# Varying a nanobody against a Roseibium SMI1/KNR4 protein

The target is an SMI1/KNR4 family protein from Roseibium, possibly a single domain of it, and the binder is a 119-residue nanobody. All structures and outcomes here come from computation rather than measurement.

Target: MVSIKRWSKEASASKIEEFQQKIGAELPADYVDFLATYNGASFPLDAGFEDEVNEASWPVMMLYHISNTEADLTDDKYTGRFMGWNVLNNTEEMRGQFHLPNGYLCIGRAHEHALIILEISSGALYYFVEQEIENVEDFKEKMVLMANSFSKYWGGLVDEYPIY

Starting nanobody: QVQLVESGGGLVQAGGSLRLSCAASGSTFDVDIMGWYRQAPGKQRELVATIISDGITEYADSVKGRFTISRDNAKNTVYLQMNSLKPEDTAVYYCRHTIITNKKLYSYWGQGTQVTVSS

Here is the predicted structure of the unmutated complex.
Amino acid sequence: MVSIKRWSKEASASKIEEFQQKIGAELPADYVDFLATYNGASFPLDAGFEDEVNEASWPVMMLYHISNTEADLTDDKYTGRFMGWNVLNNTEEMRGQFHLPNGYLCIGRAHEHALIILEISSGALYYFVEQEIENVEDFKEKMVLMANSFSKYWGGLVDEYPIY
Amino acid sequence: QVQLVESGGGLVQAGGSLRLSCAASGSTFDVDIMGWYRQAPGKQRELVATIISDGITEYADSVKGRFTISRDNAKNTVYLQMNSLKPEDTAVYYCRHTIITNKKLYSYWGQGTQVTVSS
């Protein structure tokens, strides 16, 4: 079990429904379970997703929450590119900065300029290192698949990922 | 295989400056991140600063305004200019090179260089 630091209230069913209406899509059920249980989490410095089959590791720093109140978005720690540890604001920032297409959410980040992306329709998770992006097709080419579902990703998190 | 060669550590008085450098061997990669981490005695290793190949940087709050990371892509070398040094900056400083190639992420560490800041 990965070590988890919590700093947000779990999301109620009504808050999750409100979020889904805002994004115009139904979230994968396993990601909904994360929101309903944790609704945001941070991890140790060396934490990551371990894919033993492919001998690959993917760092993680935090997974974002969906905001429960507007007050969570007005604190100084939520300004600029770090508009809080909130899914919606960070997704909208990526749409402007990196051409993140509709149907994808920025749900977290790793150290070293990396972002964790959920494809809503498939539930797949991707790793994206911030870089110049010309258009949507360029963005899609630069994402790297980590896991085919949130459950696979979540279940593979460890406190200290191996160096292969 | 990437090899990392660090230099520039040493002993310095509080308020002083040091410049660390780290040269990486290797070839062109899809993603190329270089950075510095540090570990003080009895503490966990922490991120200090990182820079990606297009120049985007990230700093730990404890070093913002005092440390500057830069890179020379032609030499595949990263630098850490450390100004206004404090005793709490005393640590072993590690260079890290993170690459993505062939849809996999690889990370490499240097052996570390000691920085000691005396009061």
């Amino acid at each position: 079990m990965v070590s988890i630091k919590r700093w947000s209230k779990e999301a109620s069913a009504s808050k999750i429904e409100e979020f889904q209406q805002k994004i115009g899509a139904e979230l994968p059920a396993d990601y909904v379970d994360f929101l309903a249980t944790y609704n945001g989490a941070s991890f140790p410095l060396d934490a990551g997703f371990e894919d033993e089959v492919n001998e690959a590791s993917w760092p993680v720093m935090m997974l974002y929450h969906i905001s429960n109140t507007e007050a969570d978005l007005t604190d100084d720690k939520y300004t600029g590119r770090f508009m809080g540890w909130n899914v919606l604001n960070n997704t909208e920032e990526m749409r402007g900065q990196f051409h993140l297409p509709n149907g994808y959410l920025c749900i977290g980040r790793a150290h070293e300029h990396a972002l964790i992306i959920l494809e809503i329709s498939s539930g797949a998770l991707y790793y994206f290192v911030e870089q110049e992006i010309e258009n949507v097709e360029d963005f899609k080419e630069k994402m790297v698949l980590m896991a085919n579902s949130f459950s696979k990703y979540w279940g593979g998190l460890v406190d200290e990922y191996p160096i292969y | 295989q990437v090899q990392l060669v660090e230099s520039g550590g040493g002993l310095v008085q509080a308020g002083g400056s040091l410049r660390l450098s780290c040269a990486a061997s290797g070839s062109t990669f899809d993603v190329d991140i270089m950075g510095w981490y540090r570990q003080a005695p009895g503490k966990q290793r922490e991120l200090v600063a990182t820079i990606i190949s297009d120049g985007i940087t990230e700093y730990a709050d404890s070093v913002k305004g005092r440390f500057t990371i830069s890179r020379d892509n032609a030499k595949n070398t990263v630098y850490l200019q450390m100004n206004s040094l404090k005793p709490e900056d005393t640590a072993v400083y590690y260079c890290r090179h993170t690459i993505i190639t062939n849809k996999k992420l690889y990370s490499y560490w240097g052996q570390g260089t000691q920085v000691t800041v005396s009061s």

Numbering runs sequentially along each chain, not by an antibody scheme.

In the starting design, the binder's Ile33, Tyr37, Thr50, Arg96 and Thr98 surround target Glu112, while its Thr50 and Ile52 meet the neighbouring His113. CDR3 lies against target strands, including Trp58 and Tyr127, and framework Arg45 forms a salt bridge with target Asp46. This design is the current lead until a variant outranks it.

## Variant 1

Leu105 in the binder's CDR3 rests against target Trp58, Pro59 and Tyr127. What follows from changing leucine 105 to isoleucine?

Result: The variant ranks far worse, and no reliable binding mode emerges. Isoleucine is just as hydrophobic but branches nearer the backbone, so this patch is probably sensitive to shape.

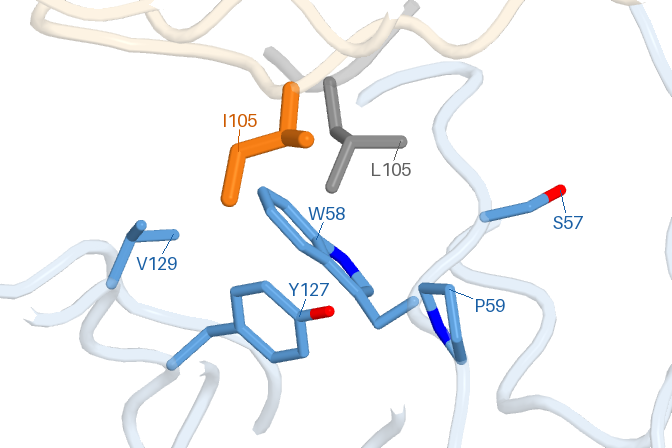
Leucine 105 to isoleucine, with the old side chain gray, the new one orange, and target residues including Trp58, Pro59 and Tyr127 blue. Dashes in these pictures mark polar contacts in a single prediction; the description keeps to bonds found in a majority of the models.

## Variant 2

In CDR1, Ile33 leans on target Glu112. How does isoleucine 33 to alanine fare?

Result: It ranks worse, with the nanobody's placement left uncertain. A lone methyl group may cover too little of the target.

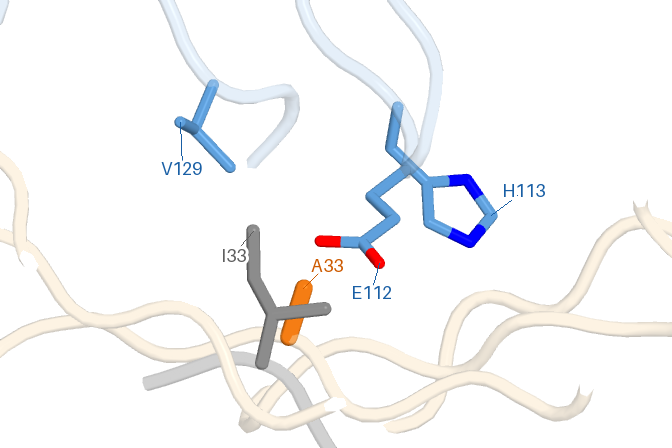
Isoleucine 33 to alanine, beside target Glu112, His113 and Val129.

## Variant 3

Thr50 in CDR2 touches target Glu112 and hydrogen-bonds to His113. What does threonine 50 to lysine do?

Result: This replacement is expected to reduce affinity greatly, and it yields no dependable pose. Although lysine could complement the glutamate's charge, it may be too long for the space.

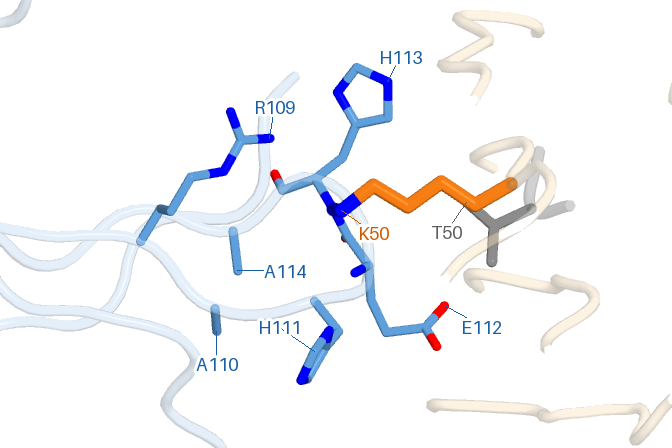
Threonine 50 to lysine, with the target stretch from Arg109 to Ala114.

## Variant 4

Ile52, also in CDR2, sits against target His113. What comes of isoleucine 52 to threonine?

Result: The variant ranks better and becomes the current lead. Thr52 keeps the histidine contact, and binder Ile56 now reaches target Glu130. A smaller, more polar side chain that is still branched may let the loop settle closer.

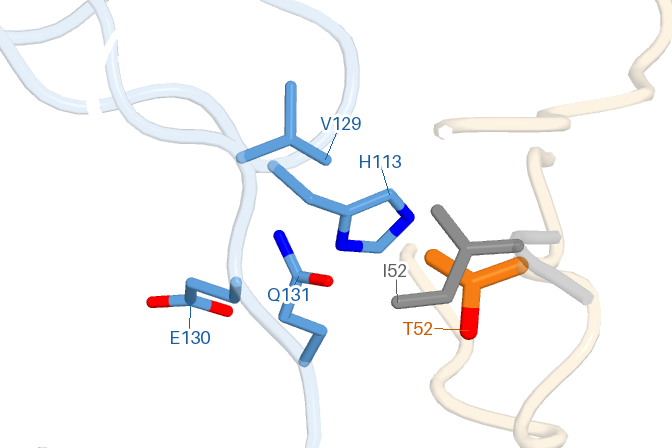
Isoleucine 52 to threonine, near target His113, Val129, Glu130 and Gln131.

## Variant 5

Binder Thr50 still contacts target Glu112 and hydrogen-bonds to His113. How does threonine 50 to serine compare?

Result: It ranks far worse. Serine keeps both interactions, and binder Glu58 even gains contact with His113, so the contacts do not explain the drop. Threonine's methyl group may fill space or steady the strand.

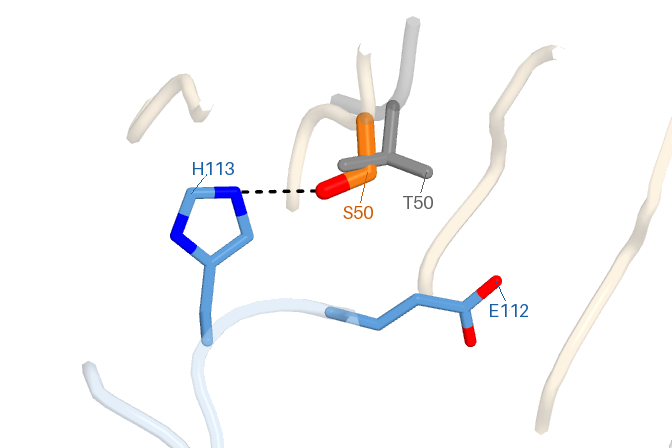
Threonine 50 to serine, with target Glu112 and His113.

## Variant 6

In CDR3, Ile100 lies against target Tyr127, and Lys104 hydrogen-bonds to the backbone of target Asn54 and Glu55. What happens with isoleucine 100 to valine plus lysine 104 to arginine?

Result: A large reduction in affinity is predicted. Val100 touches target Val129 instead of Tyr127, while Arg104 keeps the Asn54 bond, loses the Glu55 bond and meets Ala56. Binder Lys103 also leaves target Val144. Either replacement could be responsible.

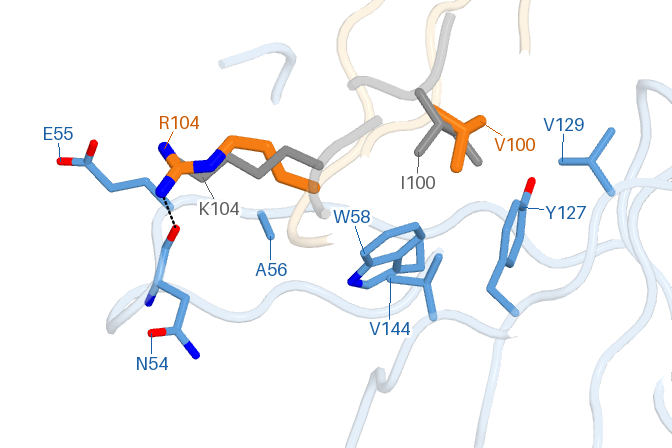
Isoleucine 100 to valine and lysine 104 to arginine, among target Asn54, Glu55, Ala56, Tyr127 and Val129.

## Variant 7

Ile56 in CDR2 contacts target Glu130. Where does isoleucine 56 to tyrosine rank?

Result: It ranks better, and Tyr56 joins Thr52 in the current lead. The tyrosine spans target Phe98, Glu130 and Gln131, with a backbone hydrogen bond to His113. Binder Asp54 gains contact with Gln131, though binder Lys103 loses its packing against Val144. A broad ring with a polar tip plausibly suits this partly aromatic, partly polar surface.

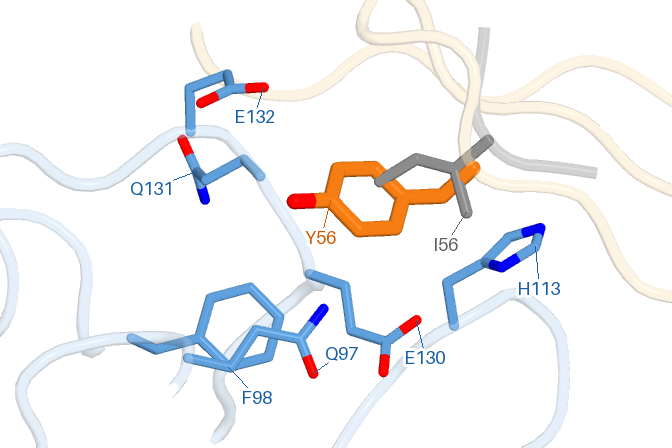
Isoleucine 56 to tyrosine, with target Phe98, His113, Glu130 and Gln131.

## Variant 8

Binder Thr52 rests on target His113. What is the effect of threonine 52 to tyrosine?

Result: The design ranks far worse and finds no convincing placement. The ring probably needs more room than this position offers.

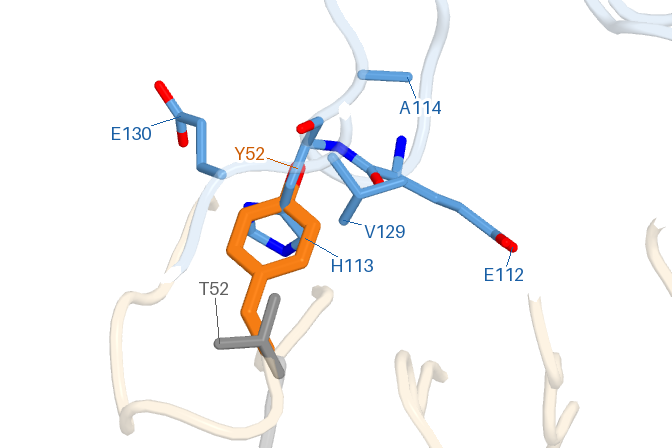
Threonine 52 to tyrosine, overlaid on the current lead's pose near target Glu112, His113 and Glu130.

## Variant 9

Binder Lys104 now hydrogen-bonds to the backbone of target Asn54. What does lysine 104 to arginine do alone?

Result: Affinity is expected to fall sharply. The charge and the Asn54 bond both remain, leaving no obvious cause in the contacts. Arginine may therefore have been enough to explain variant 6, while the effect of Val100 remains unknown.

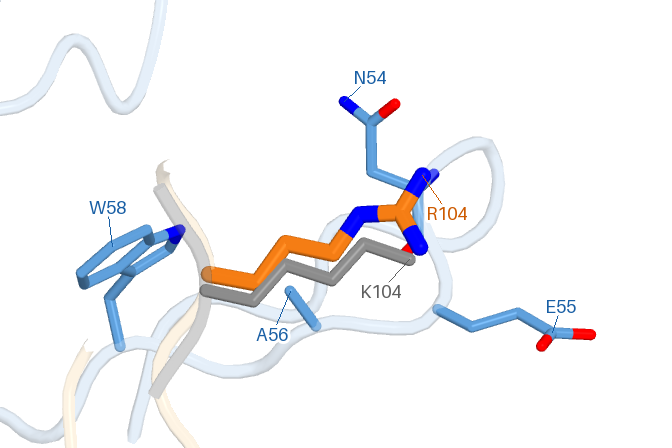
Lysine 104 to arginine, beside target Asn54, Glu55, Ala56 and Trp58.

## Variant 10

At the binder's Thr52, which contacts target His113, how does threonine 52 to proline fare?

Result: Proline ranks far worse. It still touches His113, but binder Tyr56 loses target Phe98 and Gln131, and binder Asp54 also loses Gln131. Its rigid backbone likely reshapes CDR2.

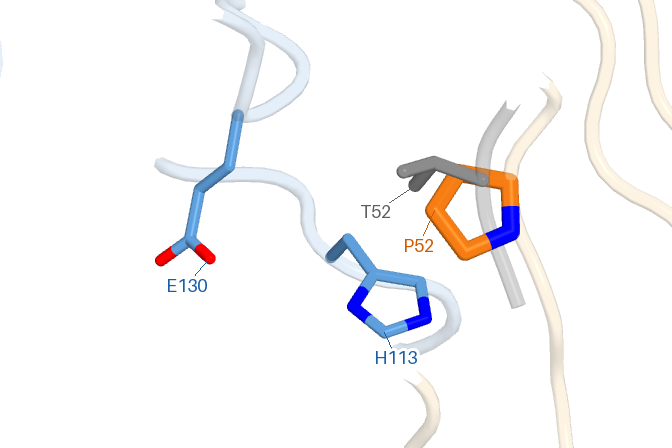
Threonine 52 to proline, with target His113 and Glu130.

## Variant 11

Binder Ile33 touches target Glu112 and Val129, and Glu58 in CDR2 hydrogen-bonds to the backbone of Glu112. What comes of isoleucine 33 to phenylalanine with glutamate 58 to phenylalanine?

Result: The pair ranks far worse. Phe33 adds contact with target His113, as does the backbone of binder Ile51 through a hydrogen bond. Phe58, however, only grazes target Arg109, His111 and His113. Binder Thr98 loses its hydrogen bond to Glu112, and binder Asp54 nears the similarly charged target Glu132. A nonpolar ring at 58 may suit these polar surroundings poorly, but neither replacement is isolated.

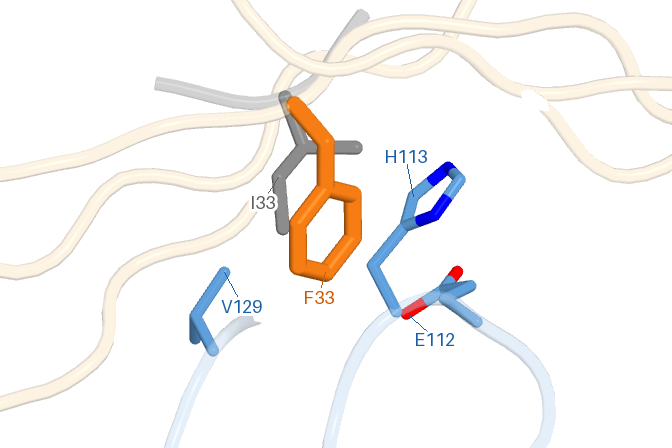
Isoleucine 33 to phenylalanine, with target Glu112, His113 and Val129.

## Variant 12

Binder Leu105 remains against target Trp58, Pro59 and Tyr127. What follows from leucine 105 to aspartate?

Result: A steep drop in affinity is predicted, with no trustworthy pose. Burying a charge against these largely nonpolar rings is probably costly.

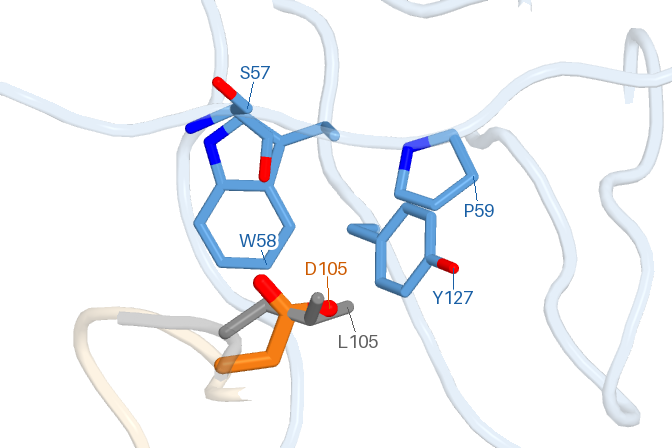
Leucine 105 to aspartate, overlaid on the current lead's pose by target Trp58, Pro59 and Tyr127.

## Variant 13

Against the same three target residues, how does the binder's leucine 105 to phenylalanine compare?

Result: It ranks far worse, and its position on the target is unresolved. With isoleucine and aspartate also disfavored, the patch seems to need leucine's shape as well as its hydrophobicity.

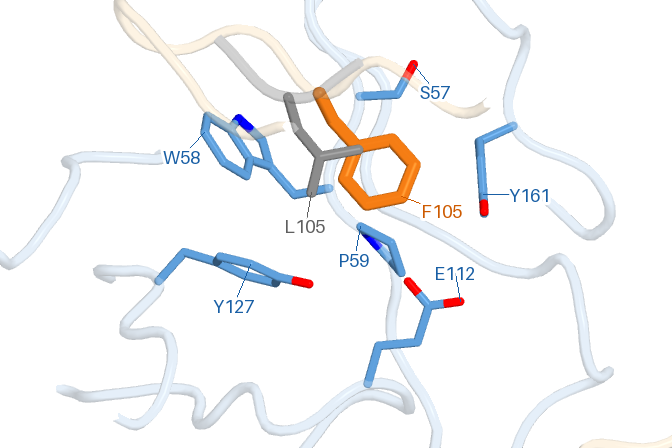
Leucine 105 to phenylalanine, among target Trp58, Pro59, Glu112, Tyr127 and Tyr161.

## Variant 14

Binder Ile33 contacts target Glu112 and Val129, and binder Glu58 bonds to the Glu112 backbone. What happens with isoleucine 33 to tyrosine plus glutamate 58 to lysine?

Result: Together they are expected to enhance affinity, and both enter the current lead. Tyr33 covers target Glu112, His113 and Val129, while Lys58 lies along Arg109, Glu112 and His113, despite sharing the arginine's charge. Binder Val31 reaches target Gln131.

As in variant 11, the Ile51 backbone bond appears, Asp54 approaches target Glu132 and Thr98 loses its bond. Backbone hydrogen bonds from binder Thr50 and Tyr56 to His113 also disappear. Tyrosine's hydroxyl or lysine's flexible reach might explain why this pair outranks the phenylalanines, but their contributions cannot be separated.

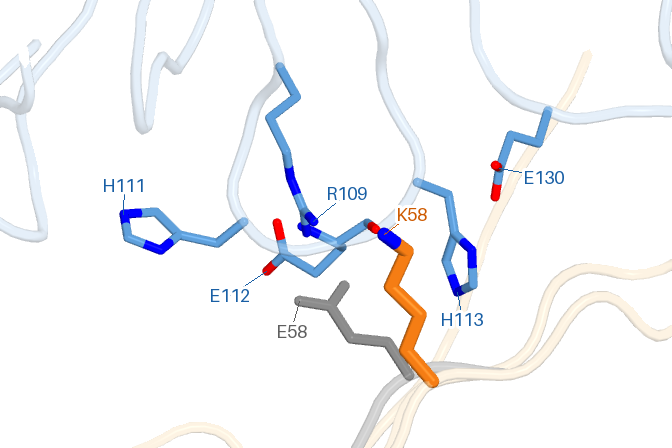
Glutamate 58 to lysine, with target Arg109, His111, Glu112 and His113.

## Variant 15

Binder Thr52 contacts target His113, while Lys103 in CDR3 only brushes target Trp58 and Val144. What do threonine 52 to asparagine and lysine 103 to glutamate do together?

Result: The variant ranks far worse, with no credible arrangement of the complex. Asparagine may disturb CDR2, or the reversed charge may be unwelcome on this acidic target.

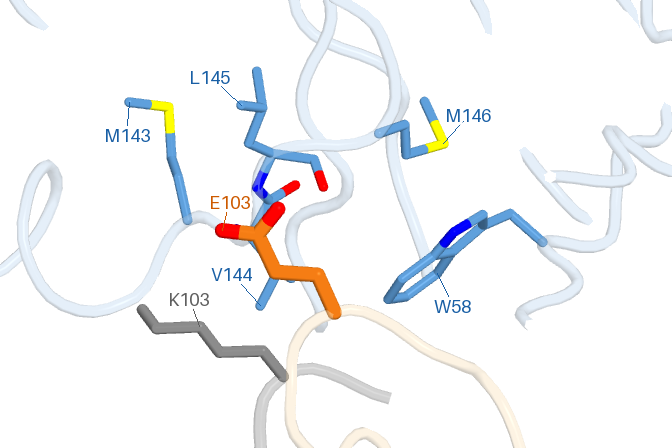
Lysine 103 to glutamate, overlaid on the current lead's pose near target Trp58 and Val144.

## The final design

Variant 14 is the best overall, carrying Tyr33, Thr52, Tyr56 and Lys58. It ranks far better than the start, and its interface is predicted with confidence.

Final nanobody: QVQLVESGGGLVQAGGSLRLSCAASGSTFDVDYMGWYRQAPGKQRELVATITSDGYTKYADSVKGRFTISRDNAKNTVYLQMNSLKPEDTAVYYCRHTIITNKKLYSYWGQGTQVTVSS

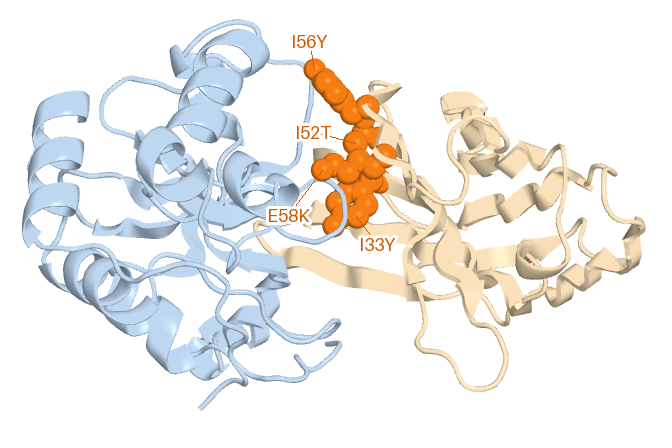
The final complex, with the target pale blue, the binder pale orange and the side chains that differ from the start as orange spheres.

## What this target wants from a binder

The predictions favor close coverage of the target's Glu112–His113 loop. That means threonine at binder position 50, a compact threonine at 52, and Tyr33 with Lys58, which are supported only as a pair. Tyrosine at 56 extends the interface to target Phe98, Glu130 and Gln131.

In CDR3, they favor leucine at 105 against target Trp58, Pro59 and Tyr127, and lysine at 104 by the backbone of target Asn54. Binder Arg45, Asp61 and Arg96 make polar links to target Asp46, Arg81 and Tyr161 respectively, though none was varied.

The predictions argue against alanine at 33, lysine or serine at 50, tyrosine or proline at 52, arginine at 104, and isoleucine, aspartate or phenylalanine at 105. The pairs Phe33 with Phe58 and Asn52 with Glu103 are also disfavored. At 50, 104 and 105, even a chemically similar side chain is expected to reduce affinity greatly.